Client: The target is an HTH marR-type domain-containing protein from Mycobacteriaceae.

Target sequence: MRTVRQHSLATLLLYCQRDLLAEFVPFLEERGLTLDQWRILAALQGTEGIPMAELASTAVLPPPSLTRNMDRLVERGSVVRAVDRADRRKVVAVLTPAGKRDVAELRRHEREAERAMADRMGRHRFDSLVAELTELVDPL

Starting nanobody: QVQLQESGGGLVQAGGSLRLSCVASGRIDSSRRMVWFRQAPGKERKFVAAIKGSRTKYAESVKGRFTISRDNAKNTVHLQMNSLKPEDTAVYYCHSRRTFSNVEYWGKGTQVTVSS

Structure prediction before any mutation:
Amino acid sequence: MRTVRQHSLATLLLYCQRDLLAEFVPFLEERGLTLDQWRILAALQGTEGIPMAELASTAVLPPPSLTRNMDRLVERGSVVRAVDRADRRKVVAVLTPAGKRDVAELRRHEREAERAMADRMGRHRFDSLVAELTELVDPL
Amino acid sequence: QVQLQESGGGLVQAGGSLRLSCVASGRIDSSRRMVWFRQAPGKERKFVAAIKGSRTKYAESVKGRFTISRDNAKNTVHLQMNSLKPEDTAVYYCHSRRTFSNVEYWGKGTQVTVSS
């Protein structure tokens, strides 16, 4: 069985995501967040804002879904729409202080799930895997 | 939306130096990949150098001669080109994309001509 690869890269990545999400999703649900809303929040972490025109692709959401989930995140006080300082005709999405705190806490739970995976395969191999995936999806 | 404007091109003799600048109208932060491409007449546009945060990458043909850098206070990316060769003659384009976004921005280009 292991000598013949049964699944594409896409399917293997799906299984990895399923395993990581199994431990993480309950923490989202406790906070009343959907996975789609989390994709927006995670995309905004570590930024000073993302132009609305770029956010749908960055969060991997269809534009109508982005709009609805952004409205919900604004209503809960996790995100604001602000005017871009460099171009006042442009609107950026920005995490609020409350949103930043929620994202930081949720990312801690996400990293714990990653630690379990890293322990199973070895830290060095896990770090190498993440580095290669990073280069695959975001080459410099 | 980000608007990019290149400057600093011109005519220079082989062995000379030029410094290109790309000024962005939108905010440049560490998540933006800023790239220089070049296109010689009748040829495909080719990668020259990239910067994202503190990380840089160079095409093999320019390694050791060209240096990319960024000045976030001025929303500007620079390409220092030393030891220029006639084969470096091209229109140089500034390009920007945020990590994981499919939205790309291009400048209009600046001509670099290196005479032998």

Consultant: The structures and binding effects discussed here may be plausible, but all are computed rather than measured.

Client: Numbering each chain sequentially, what does F100S do in the nanobody's CDR3?

Consultant: The mutant is a much poorer predicted binder. Phe100 rests against the target's Val137 and Asp138, whereas with serine no reliable complex emerges. The large hydrophobic ring probably anchors the loop.

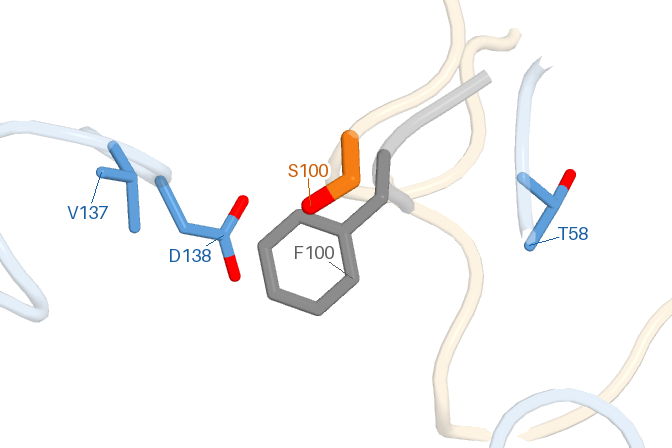
F100S by target Thr58, Val137 and Asp138, with the old side chain gray, the new orange and target residues blue. In every panel, a dashed line is a polar contact in that particular model; the description keeps to bonds found in a majority of the models.

Client: What about V103R, further along CDR3?

Consultant: It gives a poorer predicted binder. Like valine, arginine lies against the target's Glu54, but it forms no salt bridge, and the nanobody's Ser101 loses its hydrogen bond to target Ser57. The long side chain may disturb the loop.

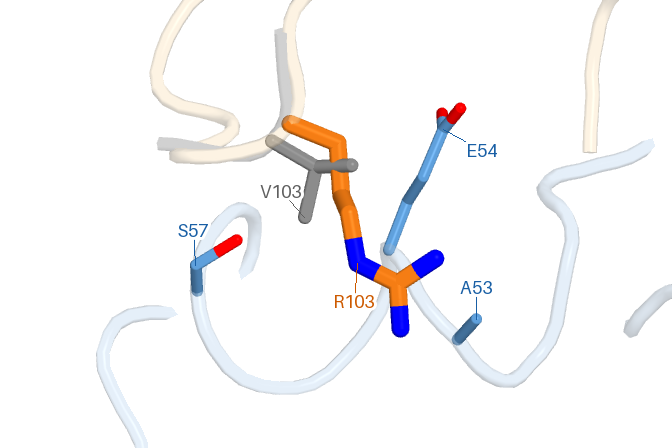
V103R by target Ala53, Glu54 and Ser57.

Client: And V103I?

Consultant: Predicted binding is about the same. Isoleucine keeps valine's branched, nonpolar character and its contact with target Glu54. The starting nanobody remains the reference.

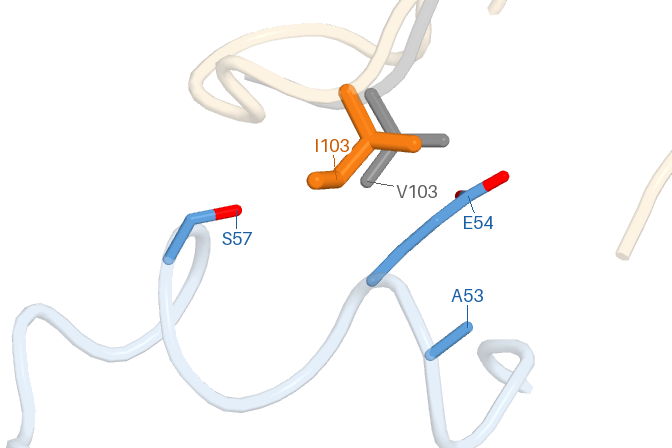
V103I by target Ala53, Glu54 and Ser57.

Client: How does N102T fare in the same loop?

Consultant: This is a better predicted binder and becomes the reference. Both residues press against target Ser57 and hydrogen-bond to it, including through the backbone. The contacts don't explain the gain, though branched threonine might steady the loop.

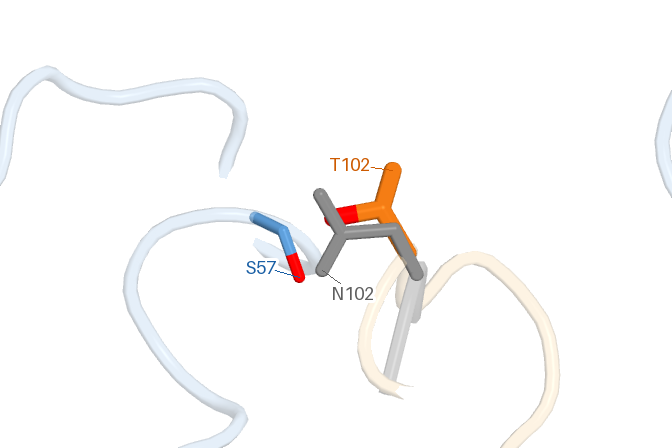
N102T by target Ser57.

Client: Suppose S30V in CDR1 joins T99S, T102Q and V103F in CDR3?

Consultant: The result is a much poorer predicted binder. Position 30 has no lasting target contact either way. Ser99 keeps only the hydrogen bond to target Asp138, and Gln102 only the backbone bond to target Ser57. Phe103 reaches Ser57 as well as Glu54, while the nanobody's Ser101 loses its bond and Tyr105 its packing. Crowding by phenylalanine is possible, but no mutation is isolated.

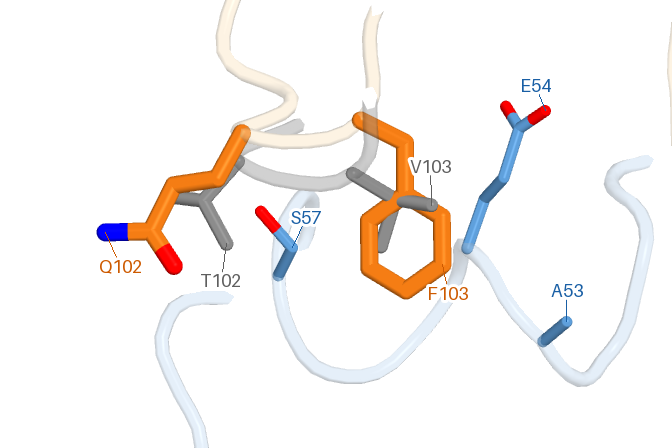
V103F and T102Q by target Ala53, Glu54 and Ser57.

Client: What does G26N do in CDR1?

Consultant: It is a comparable predicted binder, so glycine stays. Gly26 only grazes target Ala86 and Lys90. Asparagine adds a hydrogen bond to Lys90, which apparently counts for little at this edge.

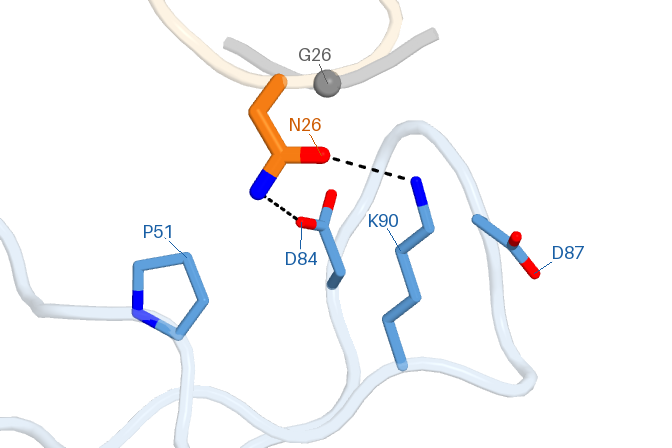
G26N by target Pro51, Asp84, Asp87 and Lys90.

Client: And G26D, R27T, S101P and Y105L together?

Consultant: They make a much poorer predicted binder, with no dependable placement on the target. The new side chains cannot reproduce Arg27's salt bridge to target Glu48, or the hydroxyl bonds from Ser101 to target Ser57 and Tyr105 to target Glu54. Any of the mutations could contribute.

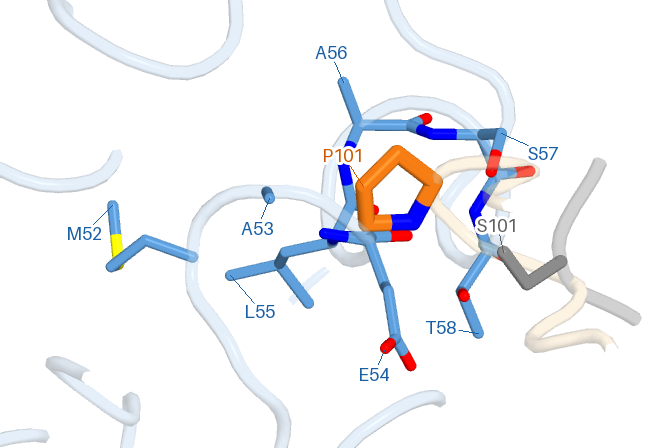
S101P, laid onto the reference's pose, by target residues Met52 through Thr58.

Client: What happens with T99S alone?

Consultant: We get a better predicted binder, and a new reference. Serine retains threonine's hydrogen bond to target Asp138 without the packing, and the nanobody's Ala50 loses touch with target Leu140. The hydroxyl seems sufficient, but these contacts leave the improvement unexplained.

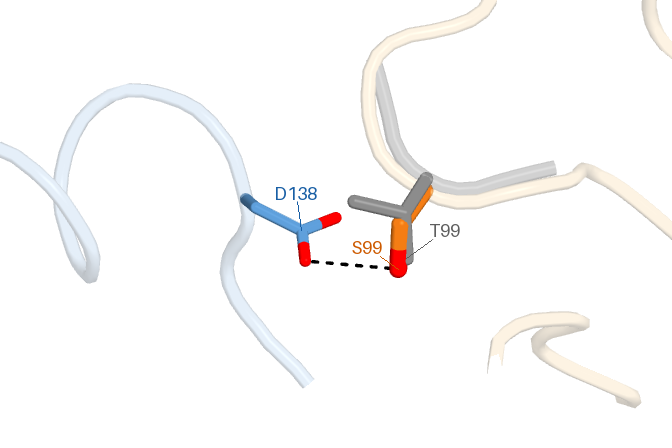
T99S by target Asp138.

Client: How about R55M and T56Y in CDR2, with S99K and V103D?

Consultant: That mutant is a far poorer predicted binder, and its position is uncertain. In the reference, Arg55 pairs with target Glu135 and rests on Leu140, which the nanobody's Thr56 just brushes. Lys99 replaces the hydroxyl bonding to target Asp138, and Asp103 could repel target Glu54, but their effects cannot be separated.

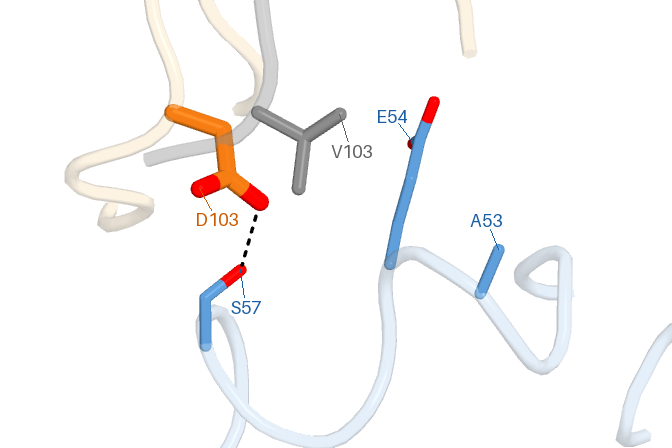
V103D by target Ala53, Glu54 and Ser57.

Client: What does R98Y do in CDR3?

Consultant: On this reference, it is a poorer predicted binder. Tyrosine preserves arginine's packing on target Ile50 but forfeits the salt bridge to Glu54. The nanobody's Asp29 also approaches the similarly charged target Glu48. Here those costs may outweigh contacts gained from nanobody Arg33 to target Pro139 and nanobody Ala50 to target Leu140.

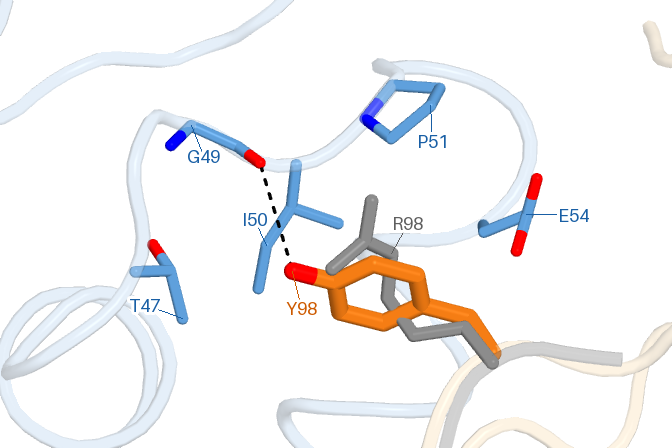
R98Y by target Thr47, Gly49, Ile50, Pro51 and Glu54.

Client: And R32Y in CDR1?

Consultant: This one is a similar predicted binder and is not adopted. Arginine's salt bridge to target Glu54 gives way to a hydrogen bond and packing, while the nanobody's Arg98 trades its own bridge to Glu54 for packing. That glutamate seems to accept neutral partners too.

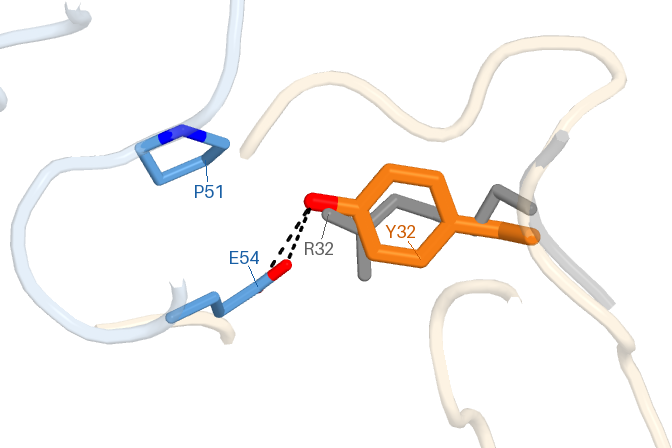
R32Y by target Pro51 and Glu54.

Client: What about combining R27T, R98W, F100R and T102F?

Consultant: A much poorer predicted binder results, lacking a credible bound arrangement. The mutations remove the charges pairing with target Glu48 and Glu54, the ring against Val137 and the hydroxyl beside Ser57. Losing the ring is a plausible cause, given F100S, but is not isolated.

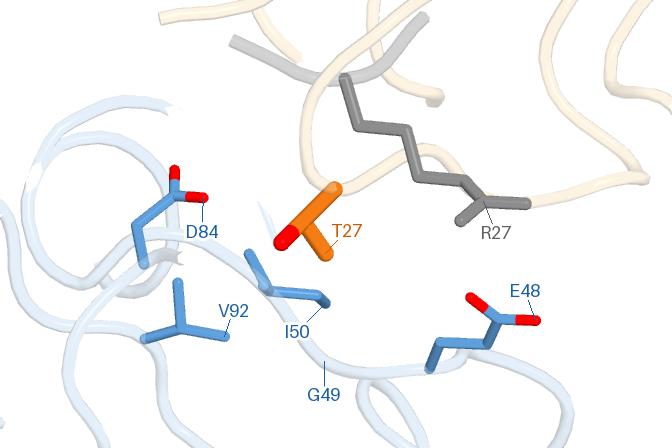
R27T by target Glu48, Gly49, Ile50, Asp84 and Val92.

Client: And S99P, F100Y, S101A and T102M, consecutively along CDR3?

Consultant: The mutant is a far poorer predicted binder, with no settled pose. Position 100 stays aromatic, but its neighbours lose the hydroxyls facing target Asp138 and Ser57, and proline restricts the backbone. Together these changes may undo the loop's fit.

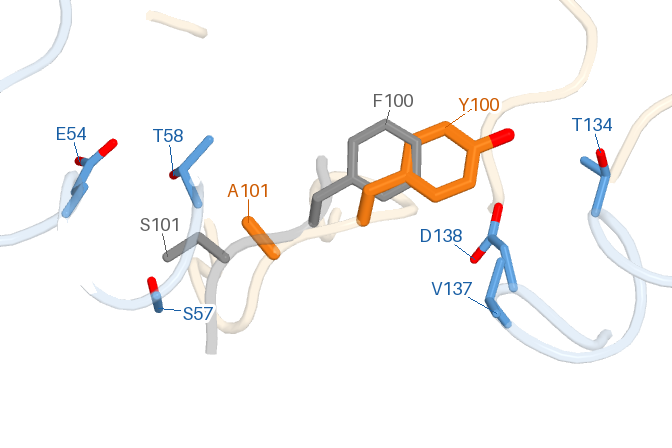
F100Y and S101A by target Glu54, Ser57, Thr58, Thr134, Val137 and Asp138.

Client: What if R32Y, R55L, R98Y and V103I come together?

Consultant: They yield a better predicted binder, and all four enter the reference. Tyr32 hydrogen-bonds to target Glu54, Tyr98 spreads over Ile50, Pro51 and Glu54, Leu55 keeps the contact with Leu140, and Ile103 shifts from Glu54 to Ser57. The nanobody's Arg33 gains bonds to the backbone of target Pro139 and Leu140, and Arg27 swaps its bridge with target Glu48 for a backbone bond with Lys90.

The replaced arginines' salt bridges disappear, as does some packing by the nanobody's Thr102 and Tyr105. Three of these mutations brought no gain singly, and R55L has no separate comparison, so the credit belongs to the set.

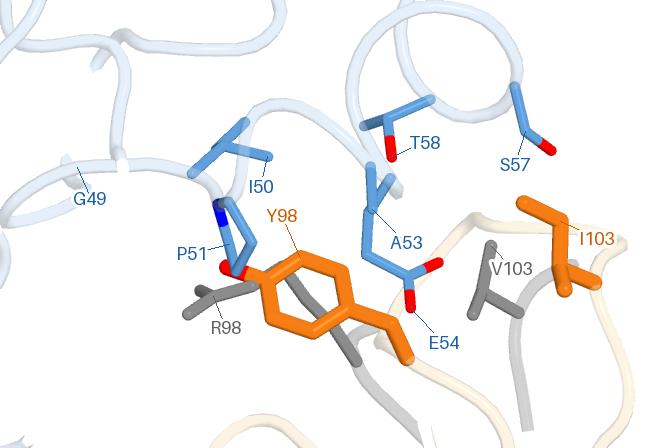
R98Y and V103I by target Gly49, Ile50, Pro51, Ala53, Glu54, Ser57 and Thr58.

Client: What does Y105F do in CDR3?

Consultant: It is a poorer predicted binder. Without the hydroxyl, the ring loses its hydrogen bond to target Glu54 and scarcely reaches it. The nanobody's Tyr32 also loses its bond to Glu54, and Arg33 its bond to target Leu140, suggesting that this hydroxyl supports a wider network.

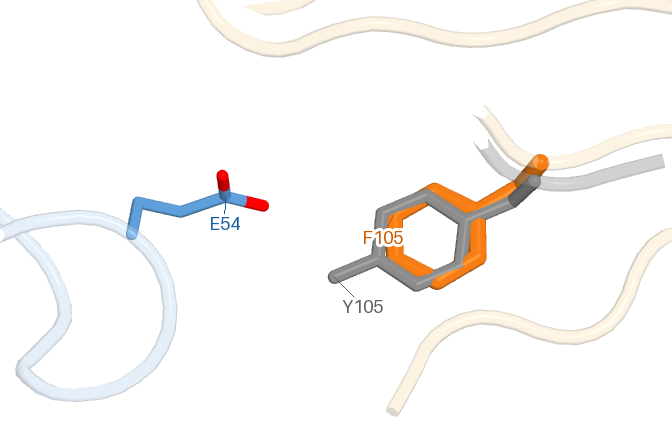
Y105F by target Glu54.

Client: And T102Q alone?

Consultant: It makes a roughly equal predicted binder, so threonine stays. Glutamine gives up the side-chain hydrogen bond to target Ser57 but keeps the backbone one, which may matter more.

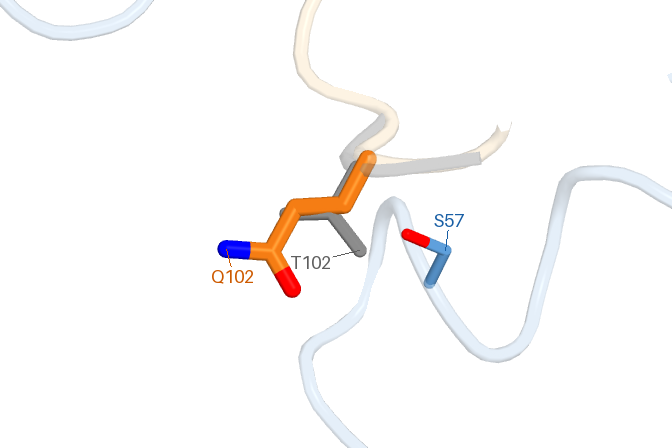
T102Q by target Ser57.

Client: How does F100Y fare by itself?

Consultant: As a predicted binder it is essentially unchanged, and phenylalanine stays. Tyrosine loses contact with target Thr134 but preserves the packing on Val137 and Asp138 and the backbone bond to Asp138. Either ring appears adequate.

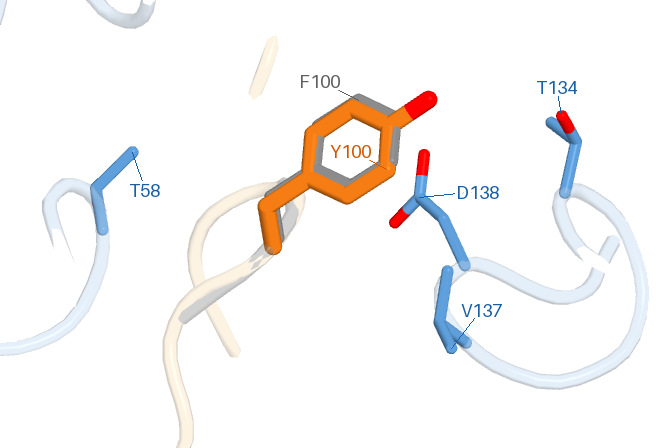
F100Y by target Thr58, Thr134, Val137 and Asp138.

Client: Which design is best overall?

Consultant: The reference carrying R32Y, R55L, R98Y, T99S, N102T and V103I is a much better predicted binder than the start, with a confidently modelled interface.

Final nanobody: QVQLQESGGGLVQAGGSLRLSCVASGRIDSSYRMVWFRQAPGKERKFVAAIKGSLTKYAESVKGRFTISRDNAKNTVHLQMNSLKPEDTAVYYCHSRYSFSTIEYWGKGTQVTVSS

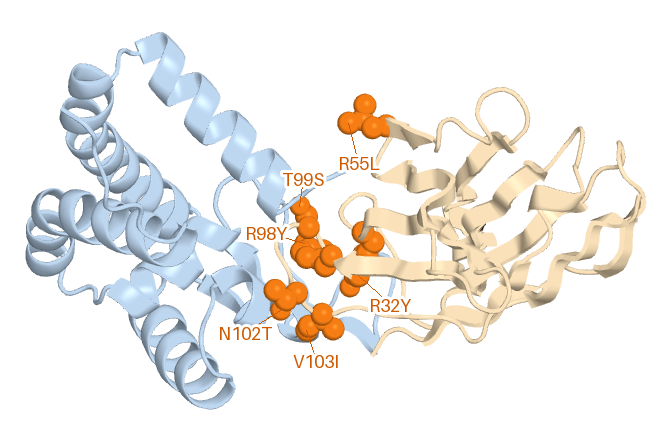
The final complex, with the target pale blue, the nanobody pale orange and side chains differing from the start as orange spheres.

Client: What does this target want from a binder?

Consultant: Around the target's Val137 and Asp138, the predictions favor an aromatic ring at nanobody position 100 and a small hydroxyl side chain at 99. The nanobody's Lys52 pairs with Asp138, while its Arg33, Leu55 and Lys57 surround target Leu140, though these are not probed singly.

Around the target's Glu54 and Ser57, they favor Tyr105's hydroxyl, hydrogen bonds from Ser101, threonine or glutamine at 102, and valine or isoleucine at 103. Tyrosines at 32 and 98 are favored in combination with Leu55 and Ile103.

The changes to avoid are serine at 100, arginine at 103, phenylalanine at 105, R98Y on its own, and stripping several of CDR3's hydroxyls at once.